# Side-chain requirements of a minibinder against a zinc D-Ala-D-Ala carboxypeptidase

The target was a zinc D-Ala-D-Ala carboxypeptidase from Eubacteriales, a member of an enzyme family that trims the peptides of the bacterial cell wall.

Target sequence, which may represent a single domain: MQTGAKGASVQKLQQQLAAAGFDPGPADGDFGPRTRRAVEQLQQCCGLKPDGVAGPQTLAALALLLPHQPQPGRRLGPHFAETEFACRCCGLVRVNPRLVHLLEQLREQLGGKPVVINSAYRCAAHNRAVGGARQSQHLPGNAADIAVTGAAPGEVAAAAEKIGFAGVGRYAGFTHVDVRAGGKARWVCT

Starting sequence of the 87-residue minibinder: GLDEDEMDEEDRESAENHLAFYFKLSDEEKELVKKIVENFDPEFMKKTMRKIFKKHNLGSTDESDLEFMHKIMKRNSKFLKRKMGIE

Here is the predicted structure of the unmutated complex.
């Protein structure tokens, strides 16, 4: 789907873009400039070419960013199963494929050591209960709190910065990584 | 710990989200959370929050969420104590 397309499929795309946090304008079934811009923003956030064309890769990424039931045995990368990213509270998952891509690179940078996903997607209820911020990157599926056996959280954080994670937070027992838009963030909370 | 005029926007949002959750708890649960904020014993906090999360169908909590909660509550302790009626 692209500029000039019309119909129910475009309206569904517009509803899905809005639900994923990308403003397509009205869900009117008319693929106009605002819908194109929302598709470009989705593509940029997911590490795809931002050509404004909702092709198979773009639609697959959008589906992962919408809350859905994880499929048992479904892998998002060679070393990461979809179920590892599910919310501890509701069992649904949202996962930015760029997060998984960078986690694979991080694993390789750290010598192929297993990366444990302690927490990834948080639904609103879980995020509130743990005191997460309103704009927490765990809410849209952009973040993971990780531990790497045999690497201290600071070592993991340094590797994550080198790999190019936009957000990196160092804690005593884990490292936060995320693929936020709008610039880099670094913090220490030990 | 921090109070309102020392807190940045992220601190305020995190603490306010935790307070929103706290005010929905039973009176018994609220008293247990008050003990956490008064003492910040990590093992008591972990045991208490696991029990509360389970009872409220918020799922299991892992060590990273528990560590995050402990750090936030401790960091914003003056604000939380005042809002909970402790100080």

The site on the target comprised a helical stretch from A125 to V130, the following loop from G131 to R134, and a neighbouring surface formed by the strand residues N118, S119 and D145. Loops carrying R88 and C89, R122, Y171 to F174, and C189 completed it. The binder approached with helices 1, 3 and 4 and the loop leading into helix 4.

All structures were computed, and the effect of each swap was estimated from the predicted quality of the interface rather than measured. Each mutant was compared with its parent, the best design at that point.

## Helix 3 and the loop that follows it

The swap F53N, in helix 3, was expected to reduce affinity greatly. The binder's phenylalanine had rested against H126, A129 and V130 of the target helix, and with asparagine in its place the complex could not be modelled reliably. A small polar amide was probably unable to cover this largely nonpolar patch as the aromatic ring had.

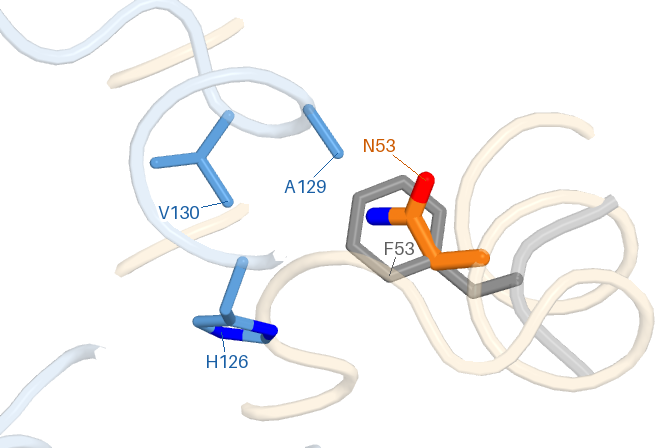
F53N overlaid on the parent's pose, with the old side chain in gray, the new one in orange, and target residues H126, A129 and V130 in blue. Here and below, any dashes link polar atoms that lie close in one sampled model; the text counts only contacts that most of the models share.

In the binder's loop, D62S was predicted to enhance affinity, and this mutant became the parent. Aspartate had touched only the target's N118, whereas serine lay against both R88 and N118 and hydrogen-bonded to the N118 backbone. Nearby, binder S60 gained a hydrogen bond to target R88 and binder S64 met target D145, although the backbone of binder L58 lost its bond to target H126. The smaller side chain may have let the loop settle more closely onto the target.

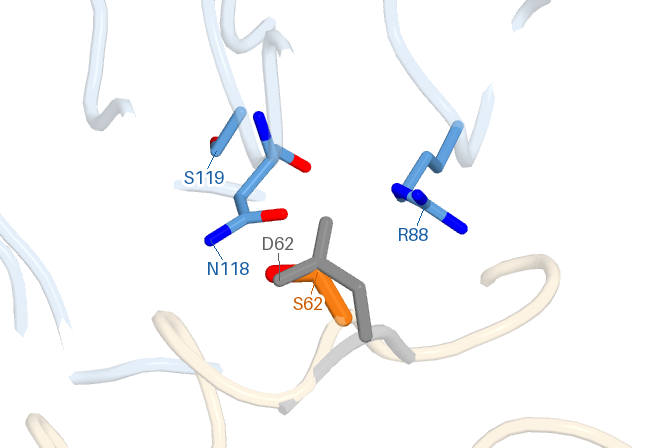
D62S beside target residues R88, N118 and S119.

A large reduction in affinity was expected from L58A, in the same loop. The parent's leucine had leaned on target A125, and the alanine mutant yielded no dependable binding arrangement. Leucine plausibly anchored the loop to the target helix across a gap that a methyl group could not span.

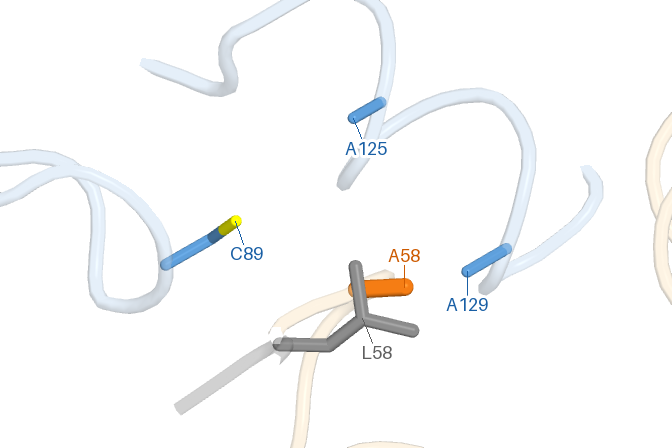
L58A superimposed on the parent's pose, with target residues C89, A125 and A129.

## Polar positions in helices 4 and 1

The helix 4 mutant E67M was predicted to have sharply reduced affinity. Glutamate had hydrogen-bonded to the target backbone at A172 and G173 while touching A172 and F174; methionine kept only the F174 contact. Elsewhere, binder S60, S62 and I72 lost contacts with target R88, N118 and G131, respectively. A carboxylate accepts hydrogen bonds from backbone amides far better than a thioether does, so glutamate may have held helix 4 in register with this target loop.

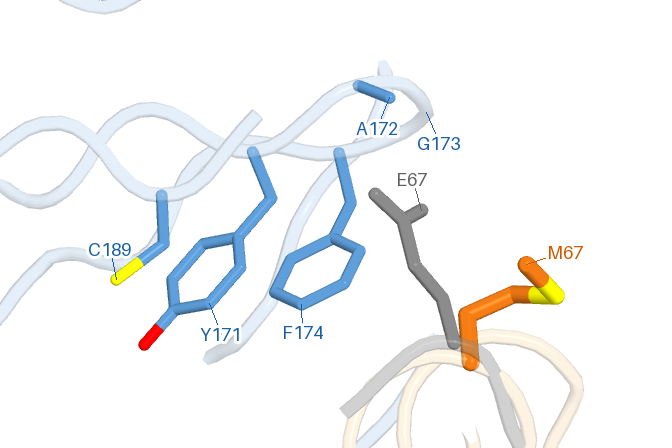
E67M with the target's Y171 to F174 loop and C189.

Reversing a charge on the same helix with D65K was expected to reduce affinity severely. Aspartate had formed hydrogen bonds to target S119 and H126, a salt bridge with R122 and a contact with V130. The lysine mutant could not be placed on the target with confidence. Although the acidic target residue D145 lay close by, any attraction to it was presumably outweighed by forcing a long, positive side chain into the space beside R122.

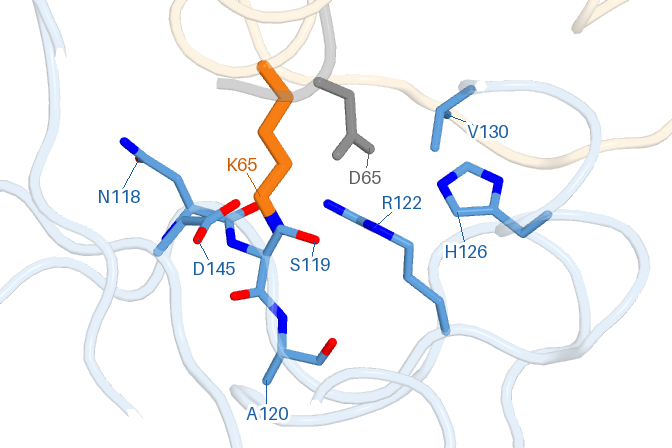
D65K laid onto the parent's pose, among target residues including S119, R122, H126 and D145.

For N17V, in helix 1, the prediction was reduced affinity. Valine preserved the contact with target R128 and added one with G131, but it could not reproduce asparagine's hydrogen bond to the G132 backbone. Binder L58 regained its backbone bond to target H126, and binder K71 came to rest on target T190, yet these gains did not compensate. The exposed backbone of the target's glycine pair appeared to suit a polar partner at this position.

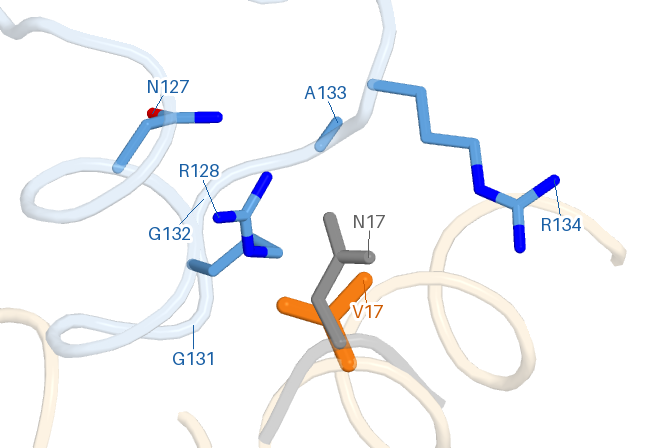
N17V near target residues R128, G131 and G132.

K71H, further along helix 4, was expected to enhance affinity and was carried forward. Lysine had touched target C189 and hydrogen-bonded to the backbone of T190, whereas histidine retained only the C189 contact. The contacts therefore did not explain the gain, though a less flexible, mostly uncharged side chain may have been easier to accommodate.

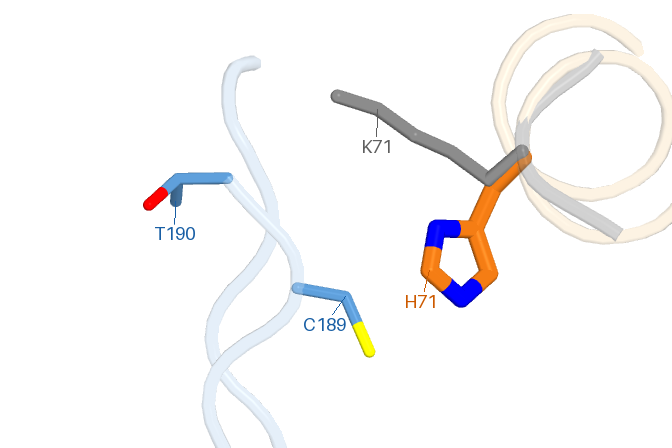
K71H next to target residues C189 and T190.

## The loop and helix 4 around target V130

Enhanced affinity was predicted for the loop swap T61L, which joined D62S and K71H in the parent. Threonine had only grazed target R88, and leucine made similarly marginal contact with R88, H126 and V130. The clearer changes lay elsewhere: binder H18 met target V130, and the backbones of binder L58 and S60 bonded to target H126 and the R88 backbone, respectively. Meanwhile, binder S64 left target D145, and binder D65 lost its links to target R122 and H126. The benefit may thus have been indirect, arising from a shift in how the loop lay.

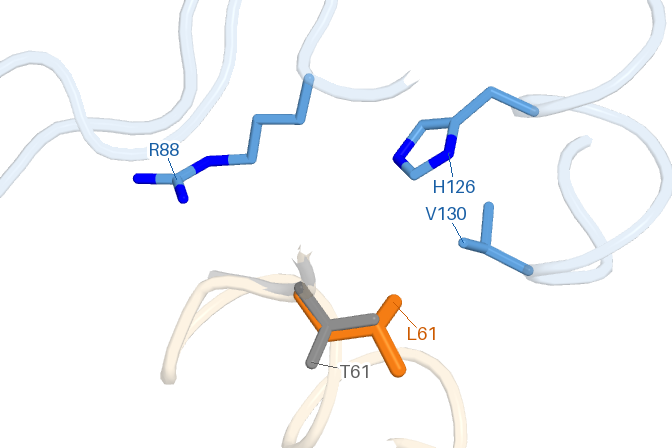
T61L with target residues R88, H126 and V130.

The double mutant S14G and F68L was expected to leave affinity essentially unchanged, so the parent was kept. Glycine gave up serine's hydrogen bond to the backbone of target G131. Phenylalanine had covered target V130, G131, G132 and Y171, whereas leucine merely brushed R122, V130 and Y171. Among other rearrangements, binder H18 traded its packing for a hydrogen bond to the target's A129 backbone, and binder D65 re-engaged target H126 and V130. Either the lost contacts mattered little or the new ones offset them.

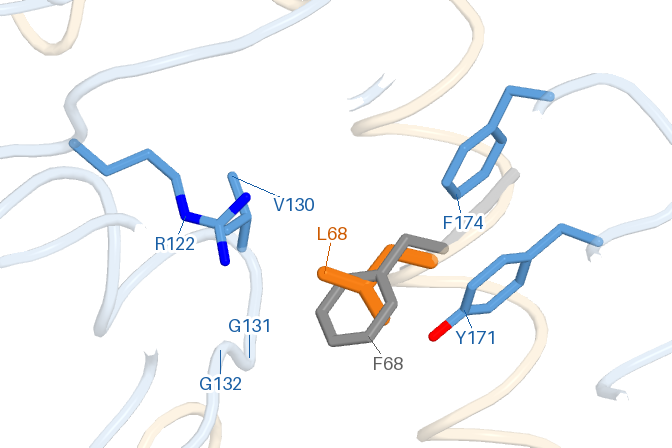
F68L, from the double mutant with S14G, with target residues including V130, G131, G132 and Y171.

Lengthening the binder's acidic side chain with D65E made no appreciable difference to predicted affinity, and the swap was not retained. The parent's aspartate had bonded to target S119 and sat near the like-charged D145. Glutamate bonded to both S119 and H126, touched V130 and restored the salt bridge with R122, while binder S64 lost a hydrogen bond to target N118 and binder F68 left target V130. Together with D65K, this suggested that the sign of the charge mattered more than any particular bond.

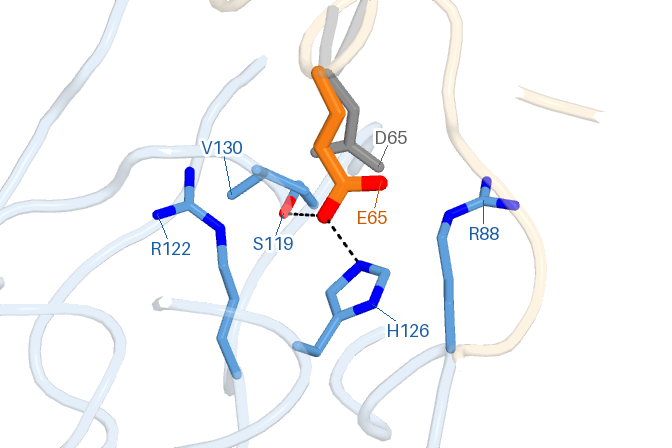
D65E among target residues R88, S119, R122, H126 and V130.

Combining F21M with F68I gave an expected affinity close to that of the parent, which stayed in place. Methionine scarcely reached target A129, on which binder F21 had rested, and isoleucine met target F174 in place of the V130 to G132 stretch and Y171. Binder S64 and D65 gained packing contacts, and binder K24 moved away from the like-charged target R128, but binder N17 lost its bond to target G132. Neither ring seemed indispensable, although opposing effects could have cancelled.

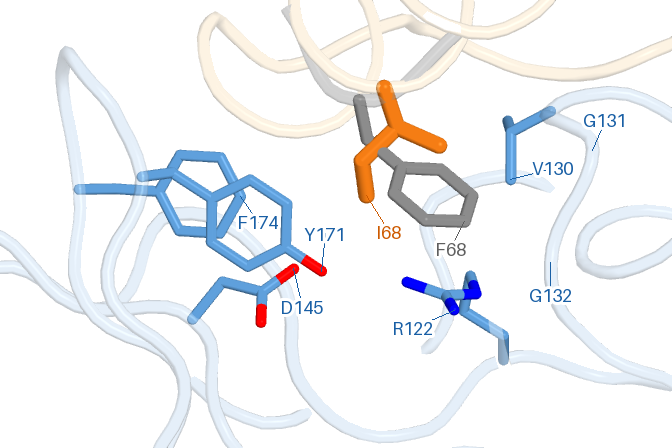
F68I, from the double mutant with F21M, with target residues including V130, Y171 and F174.

## Helix 1 and the far end of the helix 4 contact

H18S was predicted to be neutral for affinity and was set aside. Histidine had lain against target V130 and G131, whereas serine only skimmed R128 and G131. With no other contacts changing, the imidazole ring appeared to have offered little net benefit.

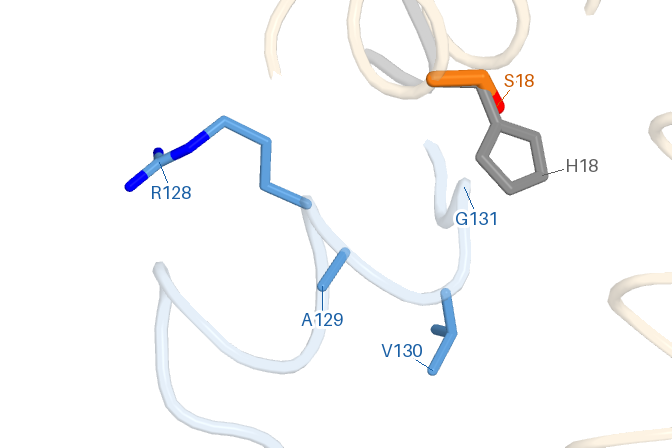
H18S facing target residues R128 to G131.

With H71L, affinity was expected to stay about the same, and histidine was kept. Leucine maintained the contact with target C189 and added Y171. Binder H18 again exchanged its packing for a bond to the target's A129 backbone, and binder F68 lost touch with target V130. That leucine matched histidine was consistent with the earlier gain having come from removing lysine.

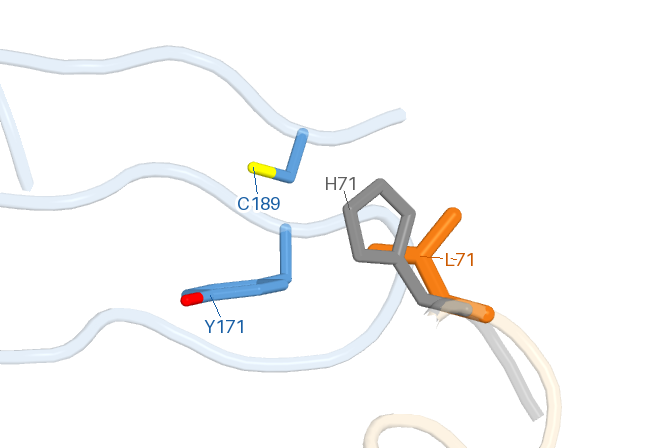
H71L beside target residues Y171 and C189.

The paired helix 1 swaps H18L and F21L were expected to enhance affinity, and both passed into the parent. L18 lay against target V130 and G131, as histidine had, while L21 made only glancing contact with A129, the former partner of F21. Binder L58 shifted from target A125 to A129, binder D65 recovered its salt bridge with target R122, and binder K24 drew away from target R128. A nonpolar leucine may have suited V130 better than histidine, but neither swap was tested alone, so the gain could be assigned only to the pair.

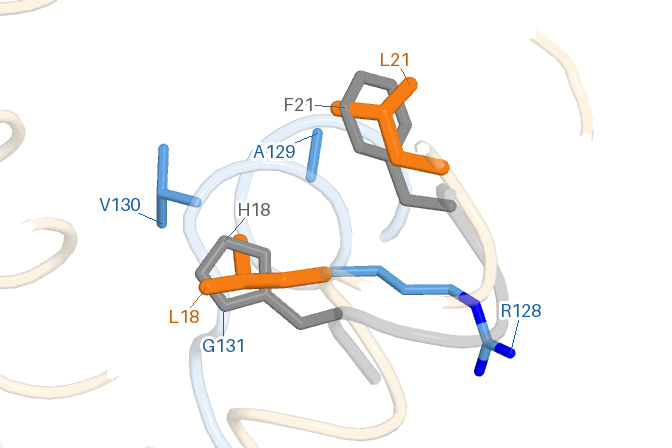
H18L and F21L opposite target residues R128 to G131.

## Contacts with the target helix and the N118 strand

Adding a hydroxyl group in helix 3 through F53Y was predicted to reduce affinity greatly. Tyrosine touched target A129 and hydrogen-bonded to its backbone, but gave up phenylalanine's contacts with H126 and V130. Helix 1 also loosened, as binder E13 lost target A133 and R134 and binder N17 lost its bond to target G132. Satisfying the hydroxyl may have pulled the ring out of position, which, alongside F53N, pointed to a preference for a large, wholly nonpolar side chain.

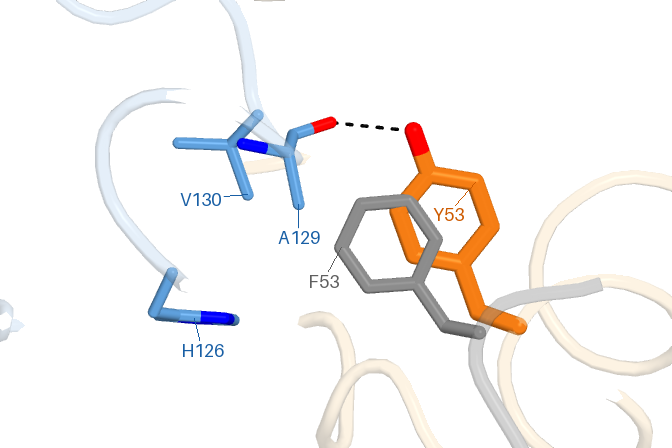
F53Y against target residues H126, A129 and V130.

The loop mutant S62N was expected to suffer a steep reduction in affinity. Asparagine still touched target R88 and N118, but it bonded to the N118 backbone, whereas serine in this parent had bonded to S119. Binder D65 also lost its hydrogen bond to target S119 and its salt bridge with R122. Because the similarly sized aspartate and asparagine both fared worse than serine, bulk seemed a likelier constraint than charge.

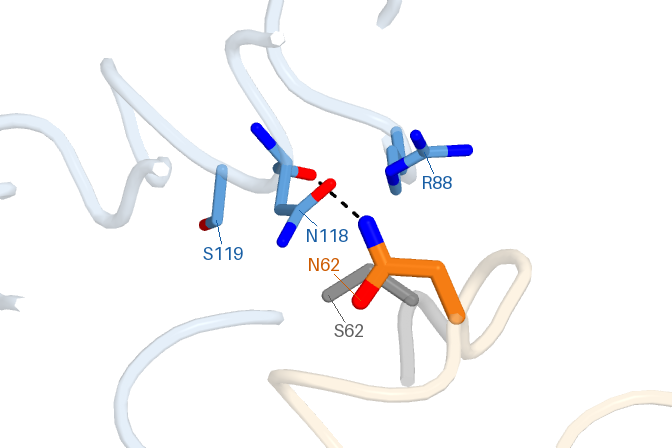
S62N beside target residues R88, N118 and S119.

## The interface as a whole

The best design carried H18L, F21L, T61L, D62S and K71H. Its interface was modelled with confidence, and its affinity was expected to be greatly enhanced over that of the starting design.

Final sequence: GLDEDEMDEEDRESAENLLALYFKLSDEEKELVKKIVENFDPEFMKKTMRKIFKKHNLGSLSESDLEFMHHIMKRNSKFLKRKMGIE

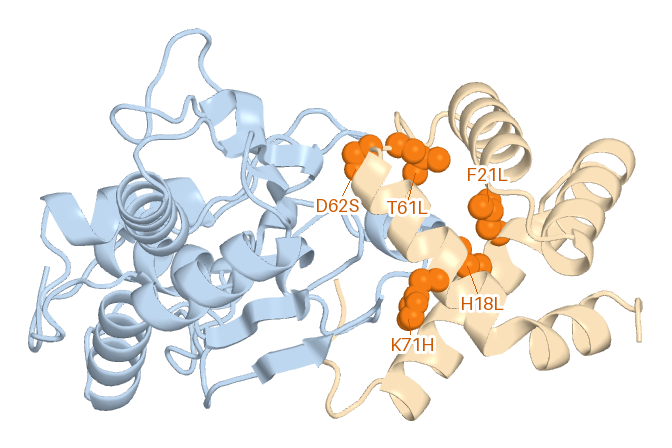
The final complex, with the target in pale blue, the binder in pale orange, and side chains that differ from the start as orange spheres.

The predictions favored a binder that held the target helix with nonpolar side chains, phenylalanine at position 53 and leucine at 58, and surrounded them with well-fitted polar contacts. These came from a small serine at 62 beside target N118 and S119, either acidic residue at 65 near target R122, glutamate at 67 against the target's A172 and G173 backbone, and asparagine at 17 facing target G132. They also favored leucine at binder position 61, histidine or leucine over lysine at 71, and leucines at 18 and 21 together, while positions 14 and 68 tolerated the paired swaps tested. They weighed against a polar group at 53, truncation at 58, a side chain larger than serine at 62, a positive charge at 65, and nonpolar replacements at 17 or 67.